# Mutating an antibody Fv against a bacterial Sel1 repeat family protein

The target, a bacterial Sel1 repeat family protein or one domain of it: MNLQEFKNRLAANNPPQDIPLPLQALWYEAKGDWDQAHHLAQSAGDAAGAWVHAYLHRKEGDLSNAAYWYSRAGKTVSQLPLKAEWEEITQALLQQQS

The starting Fv, with heavy and light chains each numbered sequentially: VH: QVQLQESGPGLVKPSETLSLTCTVSGFSISDNNWHWVRQAPGKGLEWLGVIEYKGKTFYNTPFTSRLTISVDTSKNQFSLKLSSVTAADTAVYYCARNRSGGLNHWGQGTLVTVSS VL: EIVLTQSPDFQSVTPKEKVTITCRASQSVDELLHWYQQKPDQSPKLLIKHASTLASGIPSRFSGSGSGTDFTLTINSLEAEDAATYYCQQSYNILRTFGQGTKLEIK

Co-folded model of the target and the binder:
């Protein structure tokens, strides 16, 4: 699945069930369900989940908590516009599946 | 369901400390970011500060020397203290919860009048 | 400090008309711009988060748009109950700021 195919799935009522929790979190966030996205990212327990978790706190405006989760993901705090970071993370995680 | 309720004295004398408490039900105080906002009569909203769930505080610049926001986890409450008040501090004070972006839950507000 | 300037300060409106309110930020706030409605003698209520996402329970006649520095709140078919003061607020900076407010009254 590529980025465009993932974006096309935003028209559906549910995310692809066969993708990892961090990608499901990004799907819910794009649909405006921040709380479900946060729950899934937190539940993943890996670096990919930490990266999505950091993005979610940056979008929340909780910059101290975002910085913590970027560090847990092995990343620096993103300076990209939020939509560009969403695409960066989604693209990176989709490539890890292939 | 999340509910926020402000409480404290409605009248405070000049030069004294304004002290308010926000009681939270429906969520743990430790899991959210908690804000204070005020509104002088006939005026707009003024953001005062936030306490983040890990205990870090940030205050609006004019209030950094006078404002303290704190949390009492045992009572599921957070509080505001504003020292050395003047008539300019007369306002409705709101507590509010930040989750997922905006201030999505607000208390009913409490009017505090600073007067001799 | 990020200053938010709303326009207009005041507008007298007729029911069923389309109403637009603008908010201009002194620097980019990305999409971290939120809209609130405050009716007389009530607490503010979140209408729109992140420029365009409708908050839970808000009627679909409300919509928001914009990113960066220029934002718009739209009420597509005004109802009498929409008479209120509207505020924009940014959360891009840890130090939040509100716009000065826009008061809508019914003619």
């Amino acid at each position: 699945m590529n980025l465009q195919e993932f974006k096309n799935r935003l028209a559906a009522n549910n995310p692809p069930q066969d993708i990892p929790l961090p990608l499901q979190a990004l799907w819910y966030e794009a649909k405006g369900d921040w709380d479900q996205a946060h729950h899934l990212a937190q539940s993943a327990g890996d670096a990919a989940g930490a990266w999505v978790h950091a993005y979610l706190h940056r979008k929340e405006g909780d910059l101290s908590n975002a910085a913590y989760w970027y560090s847990r993901a092995g990343k620096t705090v993103s300076q990209l516009p939020l939509k560009a970071e969403w695409e960066e993370i989604t693209q990176a995680l989709l490539q890890q599946q292939s | 369901q999340v509910q926020l309720q402000e409480s404290g004295p409605g009248l405070v004398k000049p030069s004294e400390t304004l002290s308010l408490t926000c009681t939270v039900s429906g969520f743990s105080i430790s899991d959210n970011n908690w804000h204070w906002v005020r509104q002088a009569p006939g005026k707009g909203l003024e953001w005062l500060g936030v306490i983040e769930y890990k205990g870090k505080t940030f205050y609006n610049t004019p209030f950094t020397s006078r404002l303290t926001i704190s949390v009492d986890t045992s009572k599921n409450q957070f509080s505001l203290k504003l020292s050395s008040v003047t008539a300019a501090d007369t306002a409705v004070y709101y507590c509010a919860r930040n989750r997922s972006g905006g201030l999505n839950h607000w208390g009913q507000g409490t009017l505090v009048t600073v007067s001799s | 400090e990020i200053v938010l300037t709303q326009s207009p300060d005041f507008q007298s409106v007729t029911p069923k008309e389309k109403v637009t309110i603008t908010c201009r930020a002194s620097q980019s706030v990305d999409e971290l711009l939120h809209w609130y409605q405050q009716k007389p003698d009530q607490s503010p209520k979140l209408l729109i988060k992140h420029a365009s996402t409708l908050a839970s329970g808000i009627p679909s006649r409300f919509s928001g748009s914009g990113s960066g520095t220029d934002f718009t709140l739209t009420i597509n078919s005004l109802e009498a109950e929409d008479a209120a003061t509207y505020y924009c607020q940014q959360s891009y900076n840890i130090l939040r700021t509100f716009g000065q407010g826009t008061k809508l009254e019914i003619k």

All structures and outcomes here were predicted by a model, and none was measured in the lab.

## Heavy Lys56Ser + heavy Gly102Ser

Heavy Lys56 in CDR-H2 grazed target Ser64, while heavy Gly102 in CDR-H3 had no consistent partner. With serine at both positions, the mutant was far inferior to the start by the score and could not be placed reliably on the target. Losing a positive charge or glycine's flexibility may have mattered. The start remained the working design.

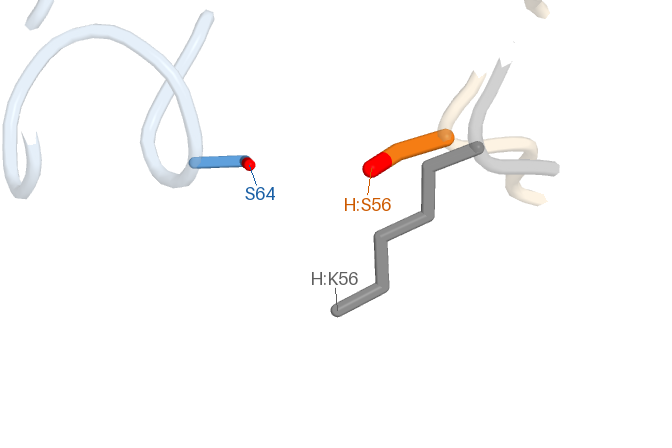
Heavy Lys56Ser beside target Ser64, with the old side chain in gray, the new one in orange and the target in blue. The close-ups each come from a single predicted structure, whose polar contacts are dashed; a bond that most other predictions lack is treated as absent in the text.

## Heavy Tyr53Leu + light Glu31Asp

Heavy Tyr53 lay against target Asn65 and hydrogen-bonded to it. Light Glu31 in CDR-L1 formed a salt bridge with target Lys59 and touched Leu82 and Lys83. The pair of mutations was predicted to be harmful and was dropped. No dependable complex emerged, but leucine lacks tyrosine's hydroxyl and aspartate is shorter than glutamate, so either could have broken a polar contact.

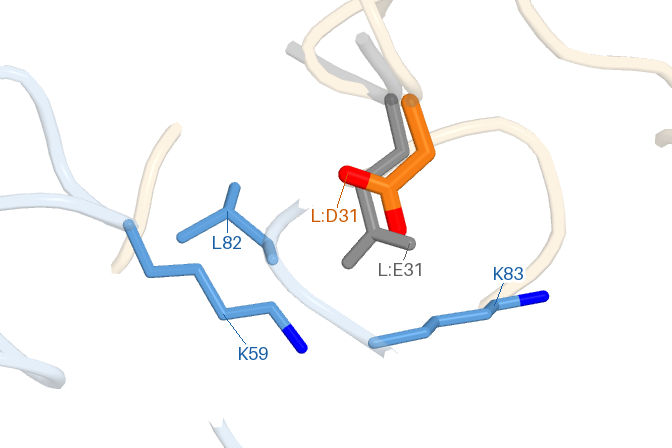
Light Glu31Asp with target Lys59, Leu82 and Lys83.

## Heavy Glu52Asn + heavy Tyr53Thr

In CDR-H2, heavy Glu52 hydrogen-bonded to target Ser64 while sitting near the like charge of target Asp62. Heavy Tyr53 held target Asn65. This mutant was superior by the score and became the working design.

Heavy Asn52 only brushed target Asp62 and Ser64, and heavy Thr53 scarcely reached target Asn65. Heavy Asn33 switched its hydrogen bond from target Asp62 to Glu60. These lighter contacts did not explain the gain, and neither mutation could be credited alone.

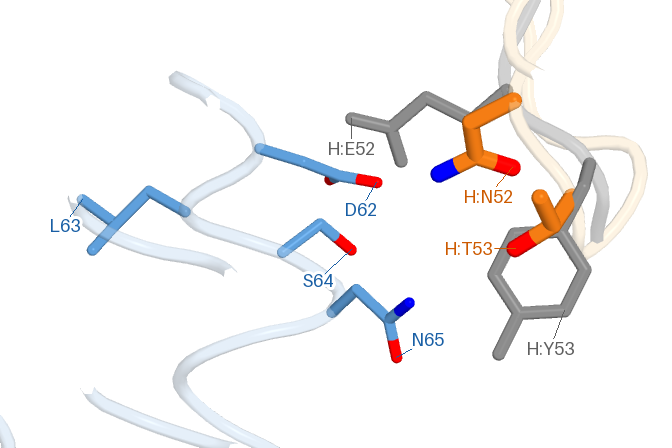
Heavy Glu52Asn + heavy Tyr53Thr alongside target Asp62, Leu63, Ser64 and Asn65.

## Light Ser91Tyr

Light Ser91 in CDR-L3 made faint contact with target Glu60 and Gly61. Tyrosine here was predicted to be very harmful, so serine stayed. The mutant's placement was uncertain, though a large ring plausibly had too little room where the target's helix turns into a loop.

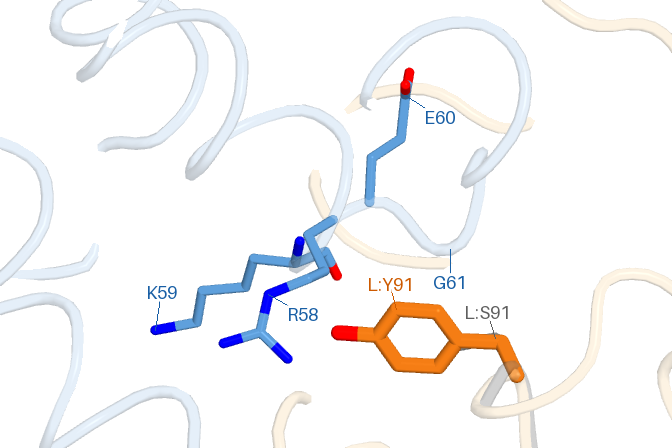
Light Ser91Tyr overlaid on the working design's pose, with target Arg58, Lys59, Glu60 and Gly61.

## Heavy Lys54Arg

Heavy Lys54 in CDR-H2 just reached target Asn65. Swapping it for arginine was predicted to be helpful, and the mutation joined the working design.

Heavy Arg54 rested against both Asn65 and Tyr68 of the target. Elsewhere, heavy Asn52 gained a hydrogen bond to target Asp62, heavy Phe58 met target Ser64, and light Glu31 formed a salt bridge with target Lys83. Since the charge was unchanged, the likely advantage was arginine's longer reach and flat guanidinium group, which suits an aromatic neighbor.

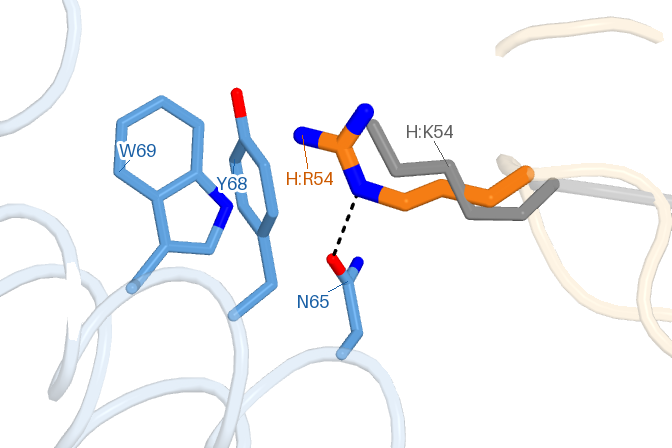
Heavy Lys54Arg with target Asn65, Tyr68 and Trp69.

## Heavy Arg54His + heavy Lys56Thr

These mutations replaced the heavy-chain arginine lying on target Asn65 and Tyr68 and the lysine skimming target Ser64. By the score, the mutant was far inferior, and it was set aside. Heavy His54 touched and hydrogen-bonded to target Asn65 but missed Tyr68, while heavy Thr56 had no lasting contact. Losing the aromatic partner, two positive charges or both may have outweighed the new bond.

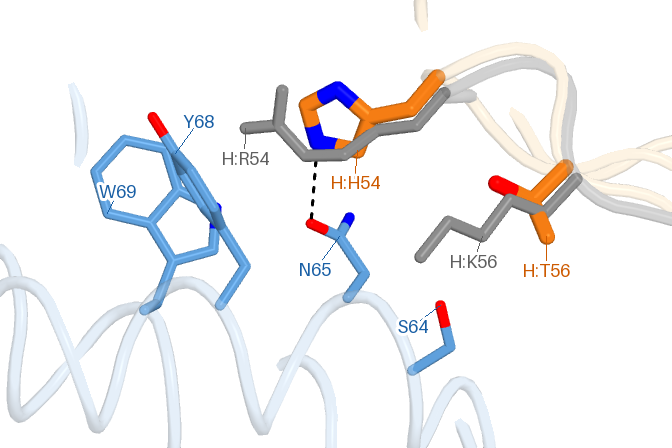
Heavy Arg54His + heavy Lys56Thr near target Ser64, Asn65, Tyr68 and Trp69.

## Heavy Arg99Tyr

Heavy Arg99 in CDR-H3 engaged three target residues, packing against Trp34, forming a salt bridge with Asp35 and hydrogen-bonding to His38. Its replacement was predicted to be strongly harmful and was not kept.

Heavy Tyr99 contacted target Asp33, Trp34 and Asp35 and bonded to the backbone of target Gly32 and Trp34. Heavy Arg97 took over the salt bridge, but light Glu31 lost its own with target Lys59, and light Asp30 lost packing against target Pro81 and Leu82. The rearrangement apparently came at the light chain's expense.

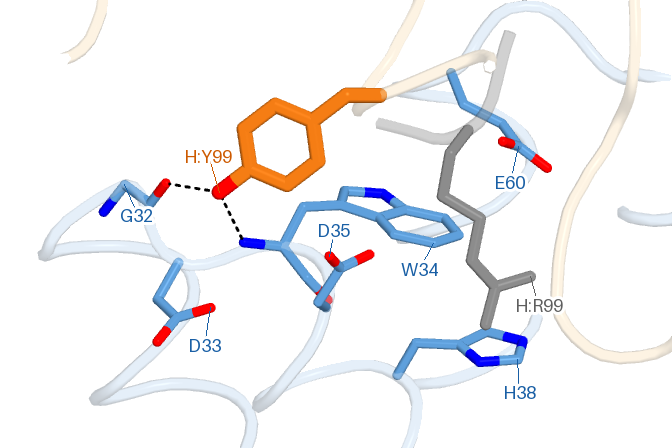
Heavy Arg99Tyr among target Gly32, Asp33, Trp34, Asp35 and His38.

## Light Ser91Leu

Light Ser91, in glancing contact with target Glu60 and Gly61, was changed this time to leucine. The result was inferior by the score, leaving the working design unchanged. Leucine packed against both residues, but the salt bridge from light Glu31 to target Lys59 disappeared, as did packing between light Asp30 and target Leu82. As with tyrosine, extra bulk probably disturbed the light chain's fit.

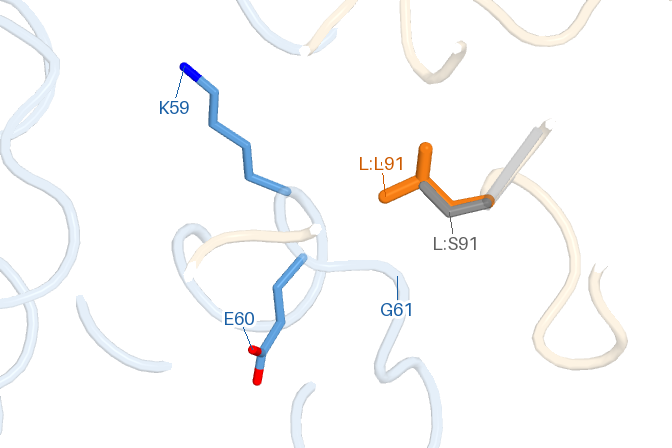
Light Ser91Leu facing target Lys59, Glu60 and Gly61.

## Heavy Asn52Glu + heavy Ser100Ala

Heavy Asn52 touched and hydrogen-bonded to target Asp62, and heavy Ser100 in CDR-H3 leaned on target Trp34. The double mutant was far superior by the score, and both mutations were carried forward.

Heavy Glu52 hydrogen-bonded to the backbone of target Leu63 and Ser64 and to the Ser64 side chain, while packing against target Asp62 and Leu63. Heavy Thr53 gained a hydrogen bond to target Asp62. Heavy Ala100 kept the tryptophan contact and bonded through its backbone to target Glu60.

A carboxylate suits the exposed backbone NH groups at the start of a helix, which may have offset the nearby negative charge of target Asp62. Still, the two mutations' contributions could not be separated.

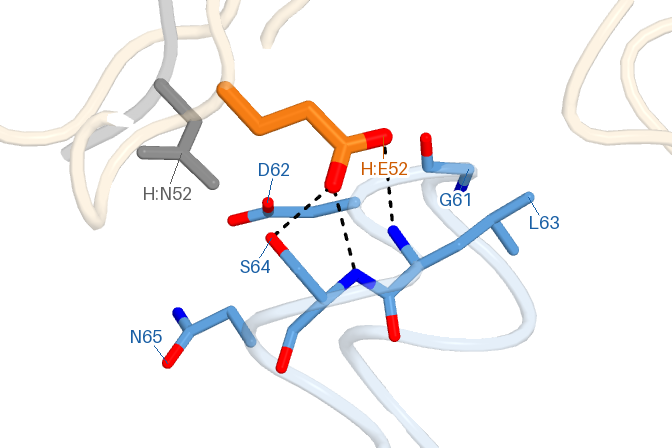
Heavy Asn52Glu beside the target stretch from Gly61 to Asn65.

## Heavy Arg54Tyr + light Ile94Leu

Heavy Arg54 spanned target Asn65 and Tyr68, and light Ile94 in CDR-L3 sat against target Leu63. Together, the mutations were predicted to be harmful, and neither was retained. Light Leu94 preserved its contact, but heavy Tyr54 reached only target Asn65, and heavy Thr53 lost a hydrogen bond to that residue. A loosened CDR-H2 seemed likely, although the light-chain change may have contributed.

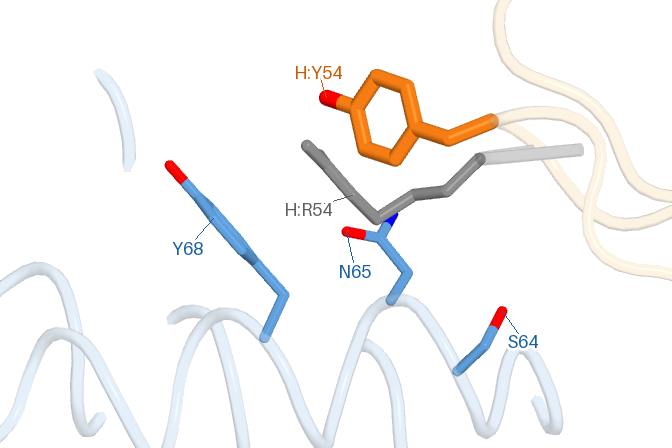
Heavy Arg54Tyr with target Ser64, Asn65 and Tyr68.

## Heavy Arg54Val

Here heavy Arg54, the partner of target Asn65 and Tyr68, was mutated alone. Valine proved inferior by the score, so arginine remained. The short side chain touched only target Asn65, and heavy Thr53 again lost its hydrogen bond there, along with its packing against target Asp62. This supported the idea that reaching target Tyr68 mattered.

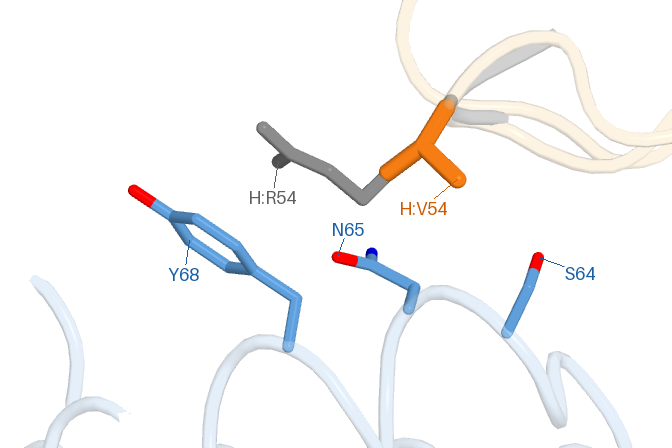
Heavy Arg54Val next to target Ser64, Asn65 and Tyr68.

## Heavy Glu52Lys + light Arg96Ala

Heavy Glu52 hydrogen-bonded to target Leu63 and Ser64, close to the acidic Asp62. Light Arg96 in CDR-L3 bonded to the backbone of target Gly61. Predicted to be severely harmful, the combination was discarded. It gave no trustworthy binding geometry, but lysine cannot accept hydrogen bonds as glutamate does, and alanine's side chain cannot donate any, so both attachments may have failed.

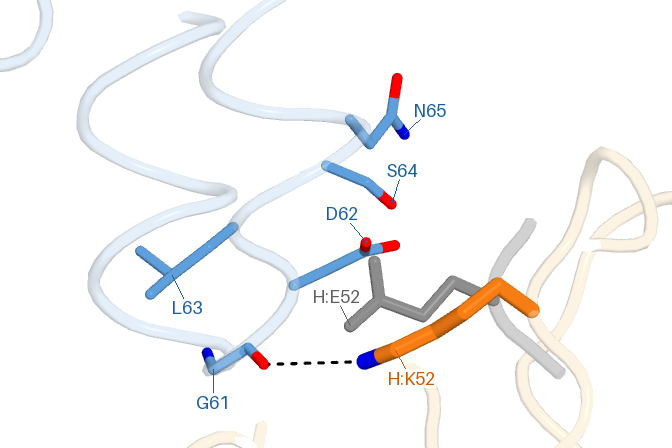
Heavy Glu52Lys with target residues Gly61 through Asn65.

## Heavy Arg99Lys + heavy Ala100Asn

Both original CDR-H3 residues touched target Trp34. Heavy Arg99 also paired with target Asp35, and the heavy Ala100 backbone bonded to target Glu60. The mutant was far inferior by the score and went no further.

Heavy Lys99 stayed on the tryptophan but made no salt bridge, while heavy Asn100 kept alanine's contacts and added a hydrogen bond to target Asp35. That neutral bond was perhaps a poor substitute for the charge pair, though neither mutation was tested alone.

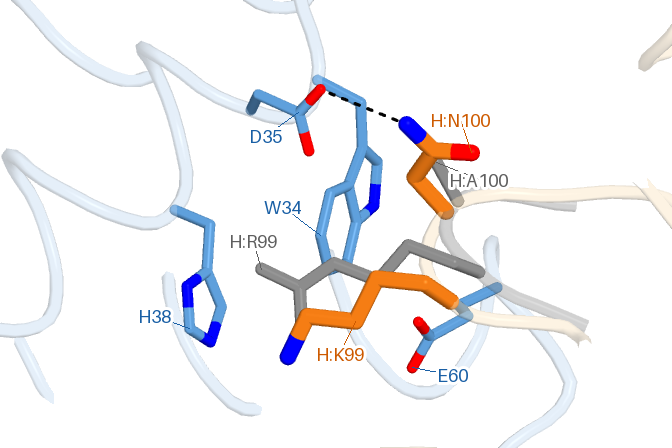
Heavy Arg99Lys + heavy Ala100Asn with target Trp34, Asp35, His38 and Glu60.

## Light Asn93Val

Light Asn93 in CDR-L3 had only marginal contact with target Leu63. Valine was predicted to be harmful and was not adopted. It grazed the same leucine, so the contacts offered no explanation.

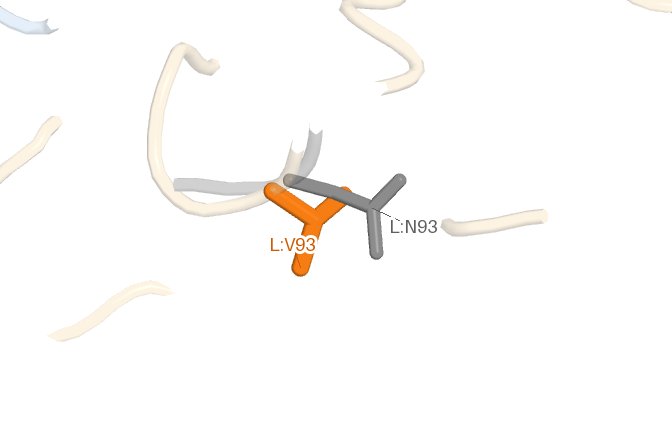
Light Asn93Val, with no target residue near enough to be drawn.

## Heavy Asn33His + heavy Arg54Asn

Heavy Asn33 in CDR-H1 rested on target Asp62, and heavy Arg54 on target Asn65 and Tyr68. By the score, this mutant was far inferior to the working design, which stood.

Heavy His33 added hydrogen bonds to target Glu60 and Asp62, but heavy Asn54 merely brushed target Ser64. Heavy Glu52 also lost its packing and its bond to the target Leu63 backbone. The losses in CDR-H2 probably exceeded the gains in CDR-H1.

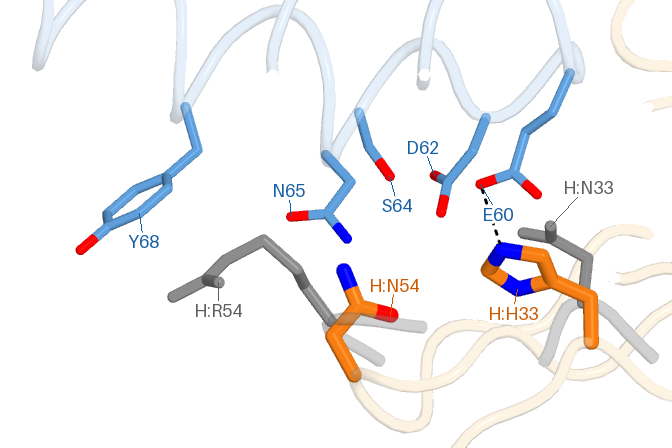
Heavy Asn33His + heavy Arg54Asn with target Glu60, Asp62, Ser64, Asn65 and Tyr68.

## Heavy Arg99Ile + light Asp30Leu

Heavy Arg99 engaged target Trp34 and Asp35, while light Asp30 in CDR-L1 touched target Pro81 and hydrogen-bonded to the Leu82 backbone. Making both hydrophobic was predicted to be highly harmful, and the mutant was rejected. Its position on the target was unresolved. Neither new side chain can form a salt bridge or hydrogen bond, which may have weakened two separate anchors.

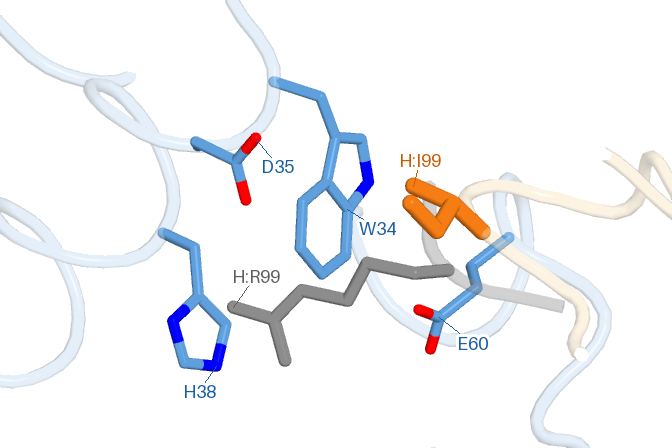
Heavy Arg99Ile overlaid on the working design's pose, with target Trp34, Asp35, His38 and Glu60.

## Heavy Tyr53Thr + heavy Lys54Arg + heavy Ser100Ala

The best design overall carried these three mutations, with heavy position 52 back at its original glutamate. It was far superior to the start by the score, and its interface was predicted with confidence.

Its sequence: VH: QVQLQESGPGLVKPSETLSLTCTVSGFSISDNNWHWVRQAPGKGLEWLGVIETRGKTFYNTPFTSRLTISVDTSKNQFSLKLSSVTAADTAVYYCARNRAGGLNHWGQGTLVTVSS VL: EIVLTQSPDFQSVTPKEKVTITCRASQSVDELLHWYQQKPDQSPKLLIKHASTLASGIPSRFSGSGSGTDFTLTINSLEAEDAATYYCQQSYNILRTFGQGTKLEIK

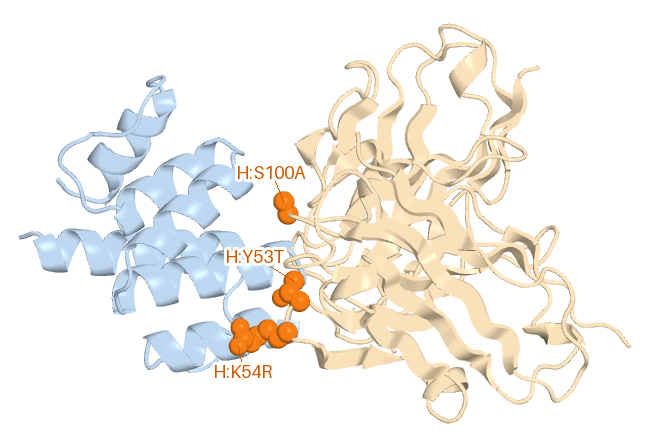
The whole final complex, with the target in pale blue, the Fv in pale orange and the side chains that differ from the start as orange spheres.

## What this target wants from a binder

In CDR-H2, the predictions favored polar side chains along target Asp62 to Asn65: glutamate at heavy 52 to accept hydrogen bonds, and a compact threonine at heavy 53. Both were favored as parts of double mutants. The clearest single preference was arginine at heavy 54, the only residue tried there that packed against target Tyr68.

In CDR-H3, they favored arginine at heavy 99 against target Trp34 and Asp35, with a small neighbor such as alanine at heavy 100. On the light chain, the best model kept acidic Asp30 and Glu31, hydrophobic Leu32 and polar His50 around target Lys59, Pro81 and Leu82. Light Ile94 covered target Leu63, and light Arg96 donated a hydrogen bond to the target Gly61 backbone.

The predictions argued against bulk at light 91, valine at light 93 and replacing heavy Arg54 or Arg99. They also tended to disfavor new local contacts that came at the cost of established salt bridges.